# Reading an antibody interface with a YlbF family regulator

The starting design is an antibody Fv modelled against a largely helical surface of a YlbF family regulator from Bacillota.

Target sequence: MFFEFKEGSFLALIEKAKELGREIKNSSEYQDLKKKEQGLSDDPEAKEILEQVQQVQQQLESAQNMGMQPDQEQINQFNELRQQMHQNDTVSAFAQAQQDLNELMKQVNQAITDGIEEASEDTE

Starting design: VH: EVKLEESGGGLVQPGGSMKLSCVASGFDLSKFLMNWVRQSPEKGLDWVAEILSKKYGAVTHYAESVKGRFTISRDDSKNSVYLQMNNLRPEDTGIYYCTPDDYIGQYWGQGTLVTVSA VL: DVVMTQTPLSLPVSLGDQASISCRSSQSLDDGLGINDLHWFLQKPGQSPKLLIYKVSNRASGVPERFSGSGSGTDFTLKISRVEAEDLGVYFCSQSNLLTITFGGGTKLEIK

Predicted starting complex, target first:
């Protein structure tokens, strides 16, 4: 019951949260993401593609802040980079691993919500 | 003036086949990743398939709901993209659009209606 | 798959009202690498979708300043400061990553 929260209950809650964190770390989804991050670090072509994507994003943000629209050449450059990202197996593998972990985290968050909203039962 | 024109839709029985076409004018499809997106009253907008440019191997990807039944292809000499749809189901009913991945999604055609009904 | 949830499904307004449309993703779109994008489209009656806002907050060419987008993580908002008759239609959010594109279910803006 929320009204009876005590310091001991707070520490137990935090310990359960740490246990959840350890289980997430042990998941295949988390381990795969860490492996694919290392793959990005080891692939100079992938790193260059992502750096160029970040430069395009900065250019677009600067143009927006100045009340300007991207021109067709900038749009073509970004389209080219998106296709390069699709073509690069290292970038694509990272994107997939990230999506898999995000899906796991969605399920974890839903389970937490379900536990909060679960109707009380007077039997075990 | 940029135009995308989808065609080939119509009424078809469940289990049937249909081929959609998309022709661009004022716009060179050969450099772009191209998509098919469909729209129905029940599901709204629903991505269907993509095909990369030939420079990037014309690689294709499909939504899980259509994988194995639909095939996207391109003919850059005709500035066109196609969607071959086989083993059609009532849930494939909708307006089908082709769109380039032009970063911002600015080019859409009028769409072509596909109705799958007994 | 990333699920995009829009609320409300229907938004009746009077001309001149402020309107606010919410889009929530089932997963964070903040990837730190710029792989994920969020866009807003307007589909007017009898027309195909038209880009309104790209990459969360950037207005497309020709889109009036009364439209604004904001948000991060899983929560994104489109606001119309003063609704005009030409704003009627269905608003969609979308997210894209290298694997799939998914759309919200739409919000129908209608005049009371």
């Amino acid at each position: 019951m929320f009204f009876e929260f005590k310091e001991g209950s707070f520490l137990a809650l935090i310990e359960k949260a740490k246990e959840l964190g350890r289980e997430i770390k042990n998941s295949s989804e988390y381990q795969d993401l860490k492996k694919k991050e290392q793959g990005l670090s080891d692939d100079p072509e992938a790193k260059e593609i992502l750096e160029q994507v970040q430069q395009v994003q900065q250019q677009l943000e600067s143009a927006q802040n100045m009340g300007m629209q991207p021109d067709q050449e900038q749009i073509n450059q970004f389209n080219e980079l998106r296709q390069q990202m699709h073509q690069n197996d290292t970038v694509s593998a990272f994107a997939q691993a990230q999506q898999d972990l995000n899906e796991l985290m969605k399920q974890v968050n839903q389970a937490i919500t379900d536990g909060i909203e679960e109707a009380s039962e007077d039997t075990e | 003036e940029v135009k995308l024109e989808e065609s080939g839709g119509g009424l078809v029985q469940p289990g049937g086949s249909m081929k959609l076409s998309c022709v661009a004018s004022g716009f060179d499809l050969s450099k772009f990743l191209m998509n098919w997106v469909r729209q129905s009253p029940e599901k709204g907008l629903d991505w269907v398939a993509e095909i990369l440019s030939k420079k990037y191997g014309a690689v294709t990807h499909y939504a899980e709901s259509v994988k194995g039944r639909f095939t996207i292809s391109r003919d850059d000499s005709k500035n066109s993209v196609y969607l071959q749809m086989n083993n059609l189901r009532p849930e494939d009913t909708g307006i089908y659009y082709c769109t380039p991945d032009d970063y911002i999604g600015q080019y859409w055609g009028q769409g072509t209606l596909v109705t799958v009904s007994a | 798959d990333v699920v995009m949830t829009q609320t409300p499904l229907s938004l009746p307004v009077s001309l001149g009202d402020q309107a606010s449309i919410s889009c929530r993703s089932s997963q964070s779109l903040d990837d730190g690498l710029g792989i994920n994008d969020l866009h807003w489209f307007l589909q007017k009656p009898g027309q195909s979708p038209k880009l309104l806002i790209y990459k969360v907050s950037n207005r497309a060419s020709g889109v009036p300043e009364r439209f604004s987008g904001s948000g991060s993580g899983t929560d994104f908002t489109l606001k119309i400061s003063r609704v005009e008759a030409e704003d009627l239609g269905v608003y969609f959010c979308s997210q894209s990553n290298l694997l799939t594109i998914t759309f919200g279910g739409g919000t129908k803006l209608e005049i009371k």

Binder residues are marked HC (heavy chain) or LC (light chain), and all others belong to the target. Numbering is sequential along each chain, not by an antibody scheme. Every structure and outcome here is a computed prediction, not a laboratory measurement.

The HC loops lie along the helix bearing Asn79, Glu80, Gln83 and His86, with HC Asp101 forming a salt bridge to Arg82. The LC loops cover nonpolar residues including Leu50, Met85, Phe94 and Ala95. This design is the current lead as we begin.

## 1. LC Leu98, CDR-L3

Does arginine in place of LC Leu98 improve binding over the current lead? No, predicted binding declines. Leucine rests against Met85, His86 and Ala95, and hydrogen-bonds to His86 through a backbone contact. The arginine design cannot be placed reliably, perhaps because a long, charged side chain suits this mostly nonpolar patch poorly.

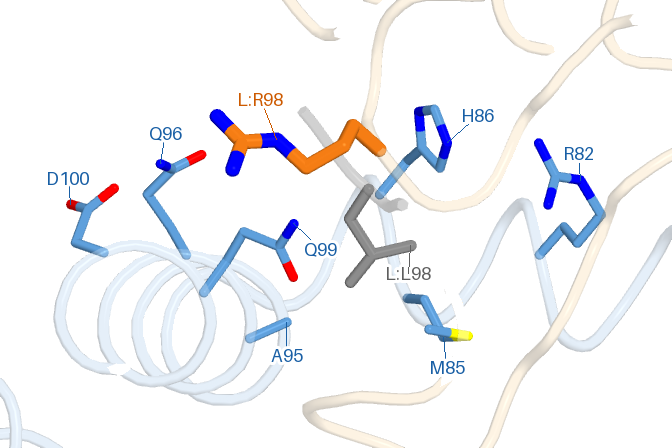
Arginine in place of LC Leu98 near Met85, His86 and Ala95, with the old side chain gray, the new one orange and target residues blue. Only one of the repeated predictions is pictured each time, with dashes for its possible hydrogen bonds; the text counts only contacts that most of the models share.

## 2. LC Leu98, CDR-L3

How does valine in place of LC Leu98 alter recognition of the target? Predicted recognition improves greatly. Valine keeps Met85 and His86 while trading Ala95 and the backbone hydrogen bond for Val91 and Ser92. Elsewhere, backbone hydrogen bonds to Gln54 and Gln87 appear, and LC contacts with Leu60 and Pro70 go. A shorter nonpolar side chain may let the Fv settle better. This design becomes the current lead.

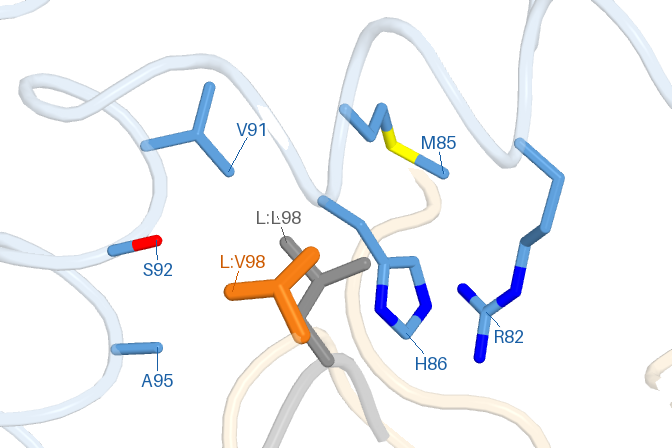
Valine in place of LC Leu98, with Met85, His86, Val91, Ser92 and Ala95.

## 3. HC Asp101, CDR-H3

Is the binder worse with glutamate in place of HC Asp101? Yes, it is predicted to bind much worse. The Arg82 salt bridge survives and backbone hydrogen bonds form elsewhere, but HC Ile104 leaves Ile75 and LC Val98 leaves Val91. The extra methylene may preserve the charge pair at the expense of packing.

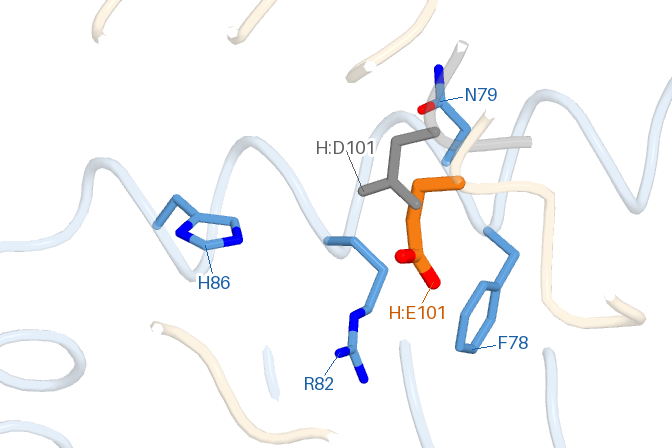
Glutamate in place of HC Asp101, with Phe78, Asn79, Arg82 and His86.

## 4. HC Glu50, CDR-H2

Where does glutamine in place of HC Glu50 land relative to the current lead? Far below it in the prediction. Both residues hydrogen-bond to His86, but other HC contacts with Asn79, Gln84 and Gln87 disappear. The negative charge may make glutamate a better histidine partner, though the contacts do not settle this.

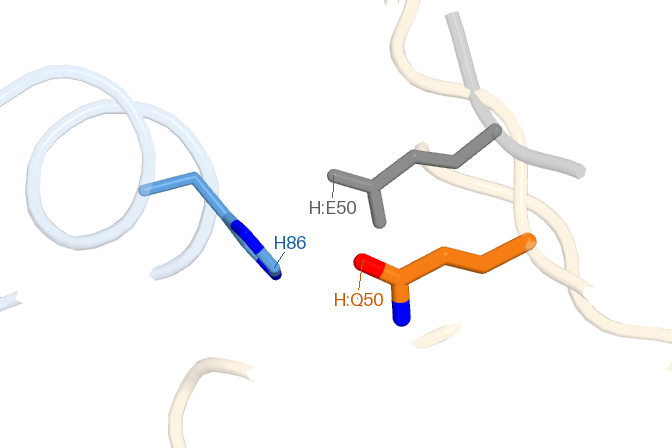
Glutamine in place of HC Glu50, beside His86.

## 5. LC Ile35, CDR-L1

What does leucine in place of LC Ile35 do to the bound state? Its predicted stability is essentially unaltered. Leucine keeps Phe94 and exchanges Leu50 and Val91 for Met85, while HC Ile104 loses Ile75. This nonpolar surface seems to accept either isomer, and the lead keeps isoleucine.

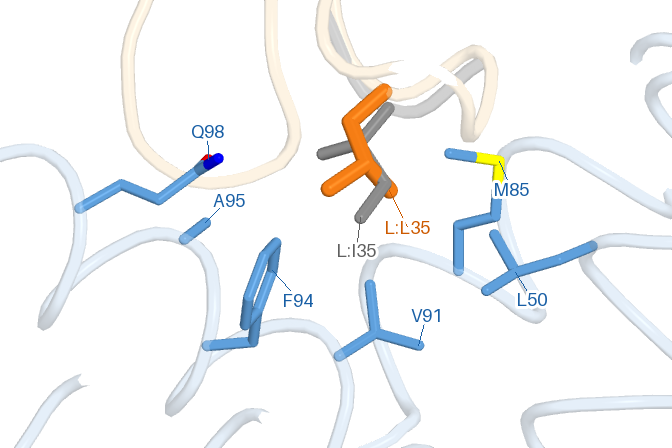
Leucine in place of LC Ile35, with Leu50, Met85, Val91 and Phe94.

## 6. HC Tyr56, CDR-H2

Is arginine in place of HC Tyr56 worth synthesizing for tighter binding? No, it is expected to bind far worse. Tyrosine lies across Glu80, Gln83, Gln84 and Gln87, hydrogen-bonding to Glu80 and Gln84. Arginine could in principle pair with Glu80, yet no dependable complex emerges, suggesting that charge cannot replace the ring's fit.

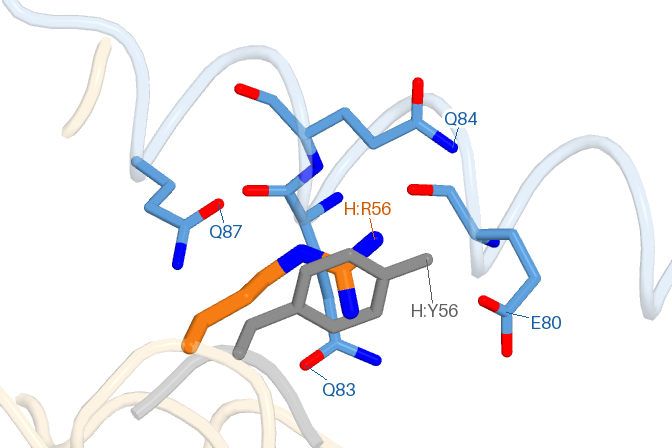
Arginine in place of HC Tyr56, laid onto the earlier design's pose, with Glu80, Gln83, Gln84 and Gln87.

## 7. HC Tyr56, CDR-H2

Does glutamate in place of HC Tyr56 improve binding? No, predicted binding falls sharply, and the placement is again uncertain. Glutamate might repel Glu80, but since both charges fare badly, the likelier shared cause is losing tyrosine's flat ring and hydroxyl.

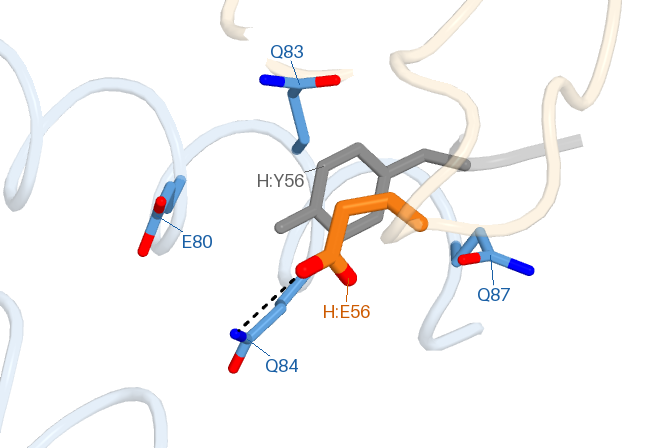
Glutamate in place of HC Tyr56, with Glu80, Gln83, Gln84 and Gln87.

## 8. HC Ser53, CDR-H2

How does aspartate in place of HC Ser53 alter recognition? Predicted recognition worsens greatly. Serine holds Gln83 through side-chain and backbone hydrogen bonds, whereas the aspartate design has no trustworthy position on the target. A larger group that cannot donate a hydrogen bond may disrupt this close pairing.

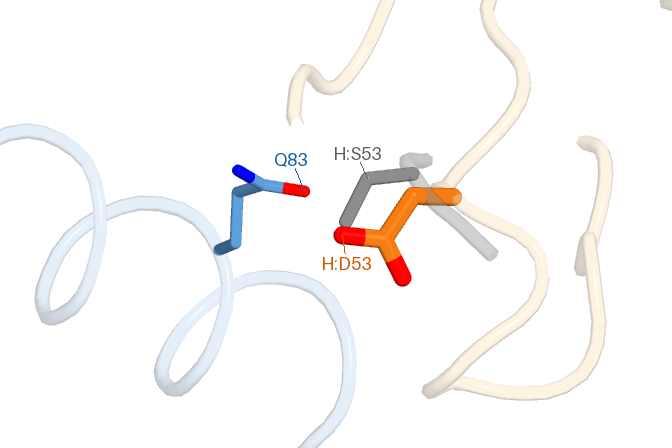
Aspartate in place of HC Ser53, laid onto the earlier design's pose, beside Gln83.

## 9. LC Gln27, CDR-L1

Is the binder worse with serine in place of LC Gln27? No, it is predicted to bind about the same. Serine keeps glutamine's contact with Asn102 and adds a hydrogen bond to it. That bond may offer little over one to water, and the lead keeps glutamine.

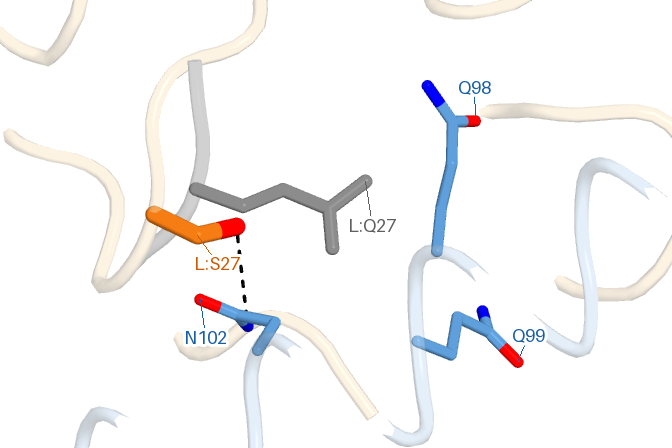
Serine in place of LC Gln27, with Gln98, Gln99 and Asn102.

## 10. HC Leu33, CDR-H1

Where does threonine in place of HC Leu33 land? It is predicted to fall below the current lead. Leucine sits against Gln83 and His86, while threonine only grazes Gln83. Even these polar target residues apparently benefit from a nonpolar partner long enough to reach them.

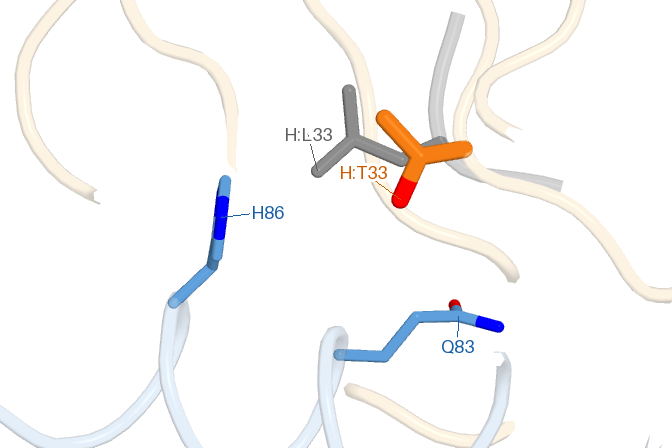
Threonine in place of HC Leu33, with Gln83 and His86.

## 11. HC Tyr103, CDR-H3

How does valine in place of HC Tyr103 affect the bound state? The modelled complex is stabilised. Valine retains Phe78 and adds Ile75 and a backbone hydrogen bond to Asn79. HC Asp102 also bonds to Asn79, while HC Lys31 and HC Phe32 release it. The smaller side chain may let CDR-H3 approach the helix more closely. This design becomes the current lead.

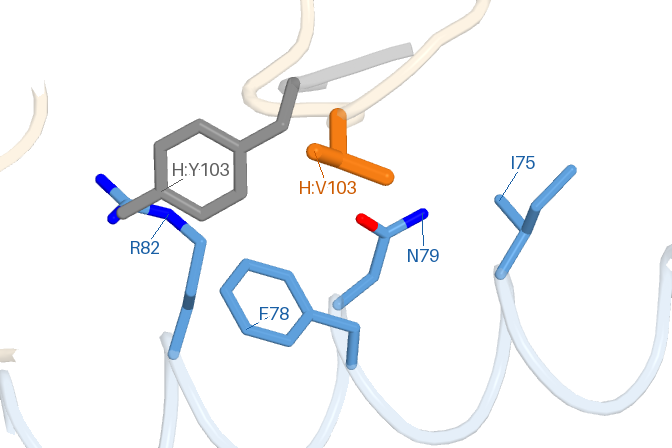
Valine in place of HC Tyr103, with Ile75, Phe78, Asn79 and Arg82.

## 12. LC Val98, CDR-L3

Is leucine in place of LC Val98 worth synthesizing for tighter binding? No, its predicted binding is far worse. The restored leucine touches Met85 and Val91 but gives up His86 and Ser92. LC Ile35 also loses Val91 and Phe94, although the HC picks up contacts with Leu60 and Asn79. The preference for compact valine thus holds in this background too.

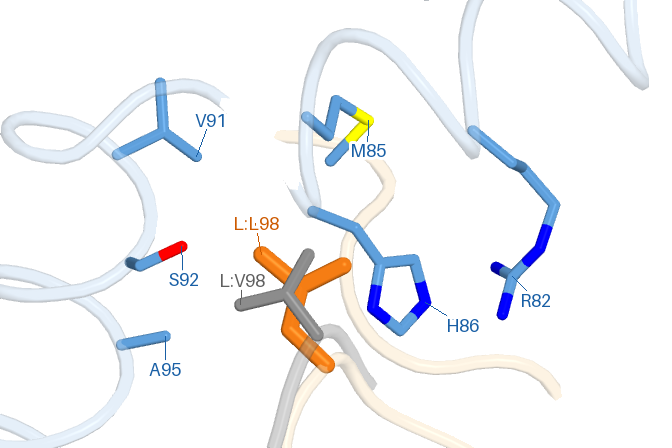
Leucine in place of LC Val98, with Met85, His86, Val91 and Ser92.

## 13. HC Ser53, CDR-H2

Does glutamine in place of HC Ser53 improve binding? No, predicted binding drops steeply. Serine's pairing with Gln83 gives way to an unresolved placement. Glutamine is neutral and can donate hydrogen bonds, so size is the more plausible problem it shares with aspartate.

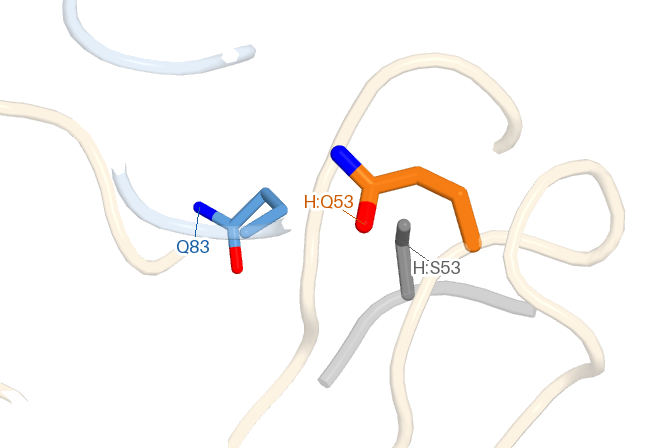
Glutamine in place of HC Ser53, beside Gln83.

## 14. LC Gly34, CDR-L1

How does arginine in place of LC Gly34 alter recognition? Predicted recognition improves. Glycine only brushes Val53, Gln57 and Met85, while arginine makes a backbone hydrogen bond with Gln57. LC Leu33 gains Ala95 and LC Ile35 exchanges Val91 for Val56 and Leu81, though hydrogen bonds to Gln54 and Gln84 lapse. No salt bridge appears, so the benefit may come from reshaping the loop. This design becomes the current lead.

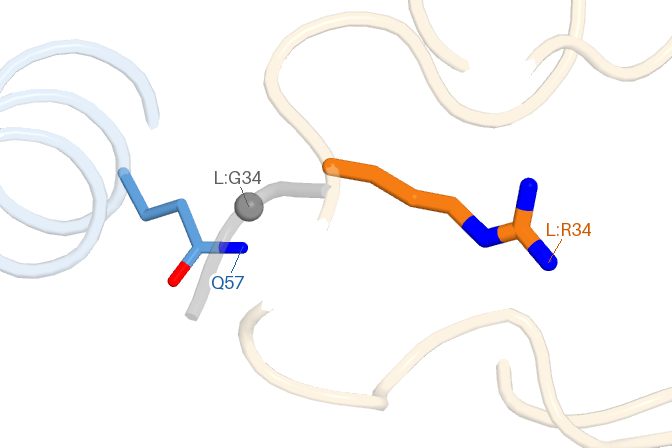
Arginine in place of LC Gly34 beside Gln57, with the old binder laid onto the new pose.

## 15. LC Asp31, CDR-L1

Is the binder worse with serine in place of LC Asp31? Yes, it is predicted to bind worse. Aspartate merely skims Gln98, and serine skims Asn102, yet LC Ile35 loses Val56 and Leu81. Aspartate may help indirectly by supporting the loop's shape, and it stays.

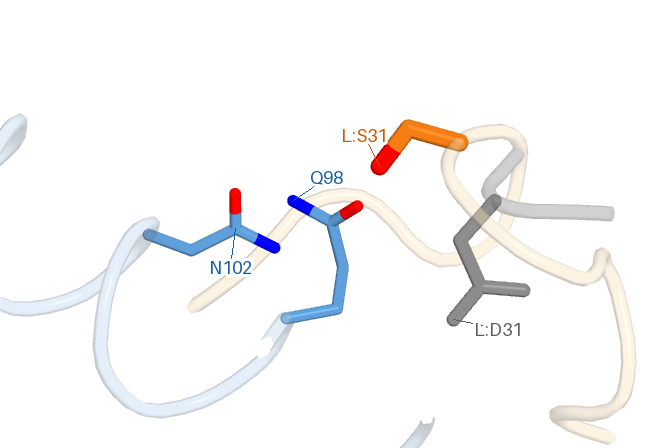
Serine in place of LC Asp31, with Gln98 and Asn102.

## What this target wants

The best design carries three substitutions: valine in place of LC Leu98, valine in place of HC Tyr103 and arginine in place of LC Gly34. It has a confidently modelled interface and is predicted to bind far better than the starting design.

Final design: VH: EVKLEESGGGLVQPGGSMKLSCVASGFDLSKFLMNWVRQSPEKGLDWVAEILSKKYGAVTHYAESVKGRFTISRDDSKNSVYLQMNNLRPEDTGIYYCTPDDVIGQYWGQGTLVTVSA VL: DVVMTQTPLSLPVSLGDQASISCRSSQSLDDGLRINDLHWFLQKPGQSPKLLIYKVSNRASGVPERFSGSGSGTDFTLKISRVEAEDLGVYFCSQSNVLTITFGGGTKLEIK

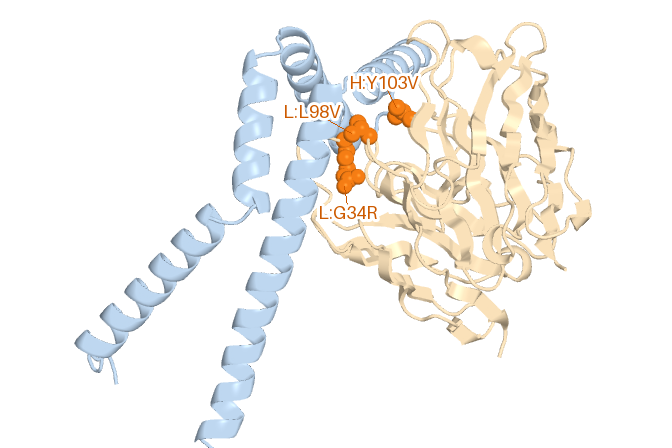
The whole final complex, with the target pale blue, the binder pale orange and side chains that differ from the start as orange spheres.

The predictions favor compact nonpolar side chains at LC 98, against Met85 and His86, and at HC 103, against Phe78. Along the same helix, they favor HC Tyr56 spanning Glu80 to Gln87, small HC Ser53 at Gln83, HC Leu33 and HC Glu50 at His86, and short, acidic HC Asp101 at Arg82.

In CDR-L1, they favor LC Arg34 and LC Asp31, possibly for loop shape, and tolerate isoleucine or leucine at LC 35 and glutamine or serine at LC 27. They disfavor longer side chains at LC 98, HC 53 and HC 101, a charged replacement for HC Tyr56, shortening HC Leu33 to threonine and neutralising HC Glu50.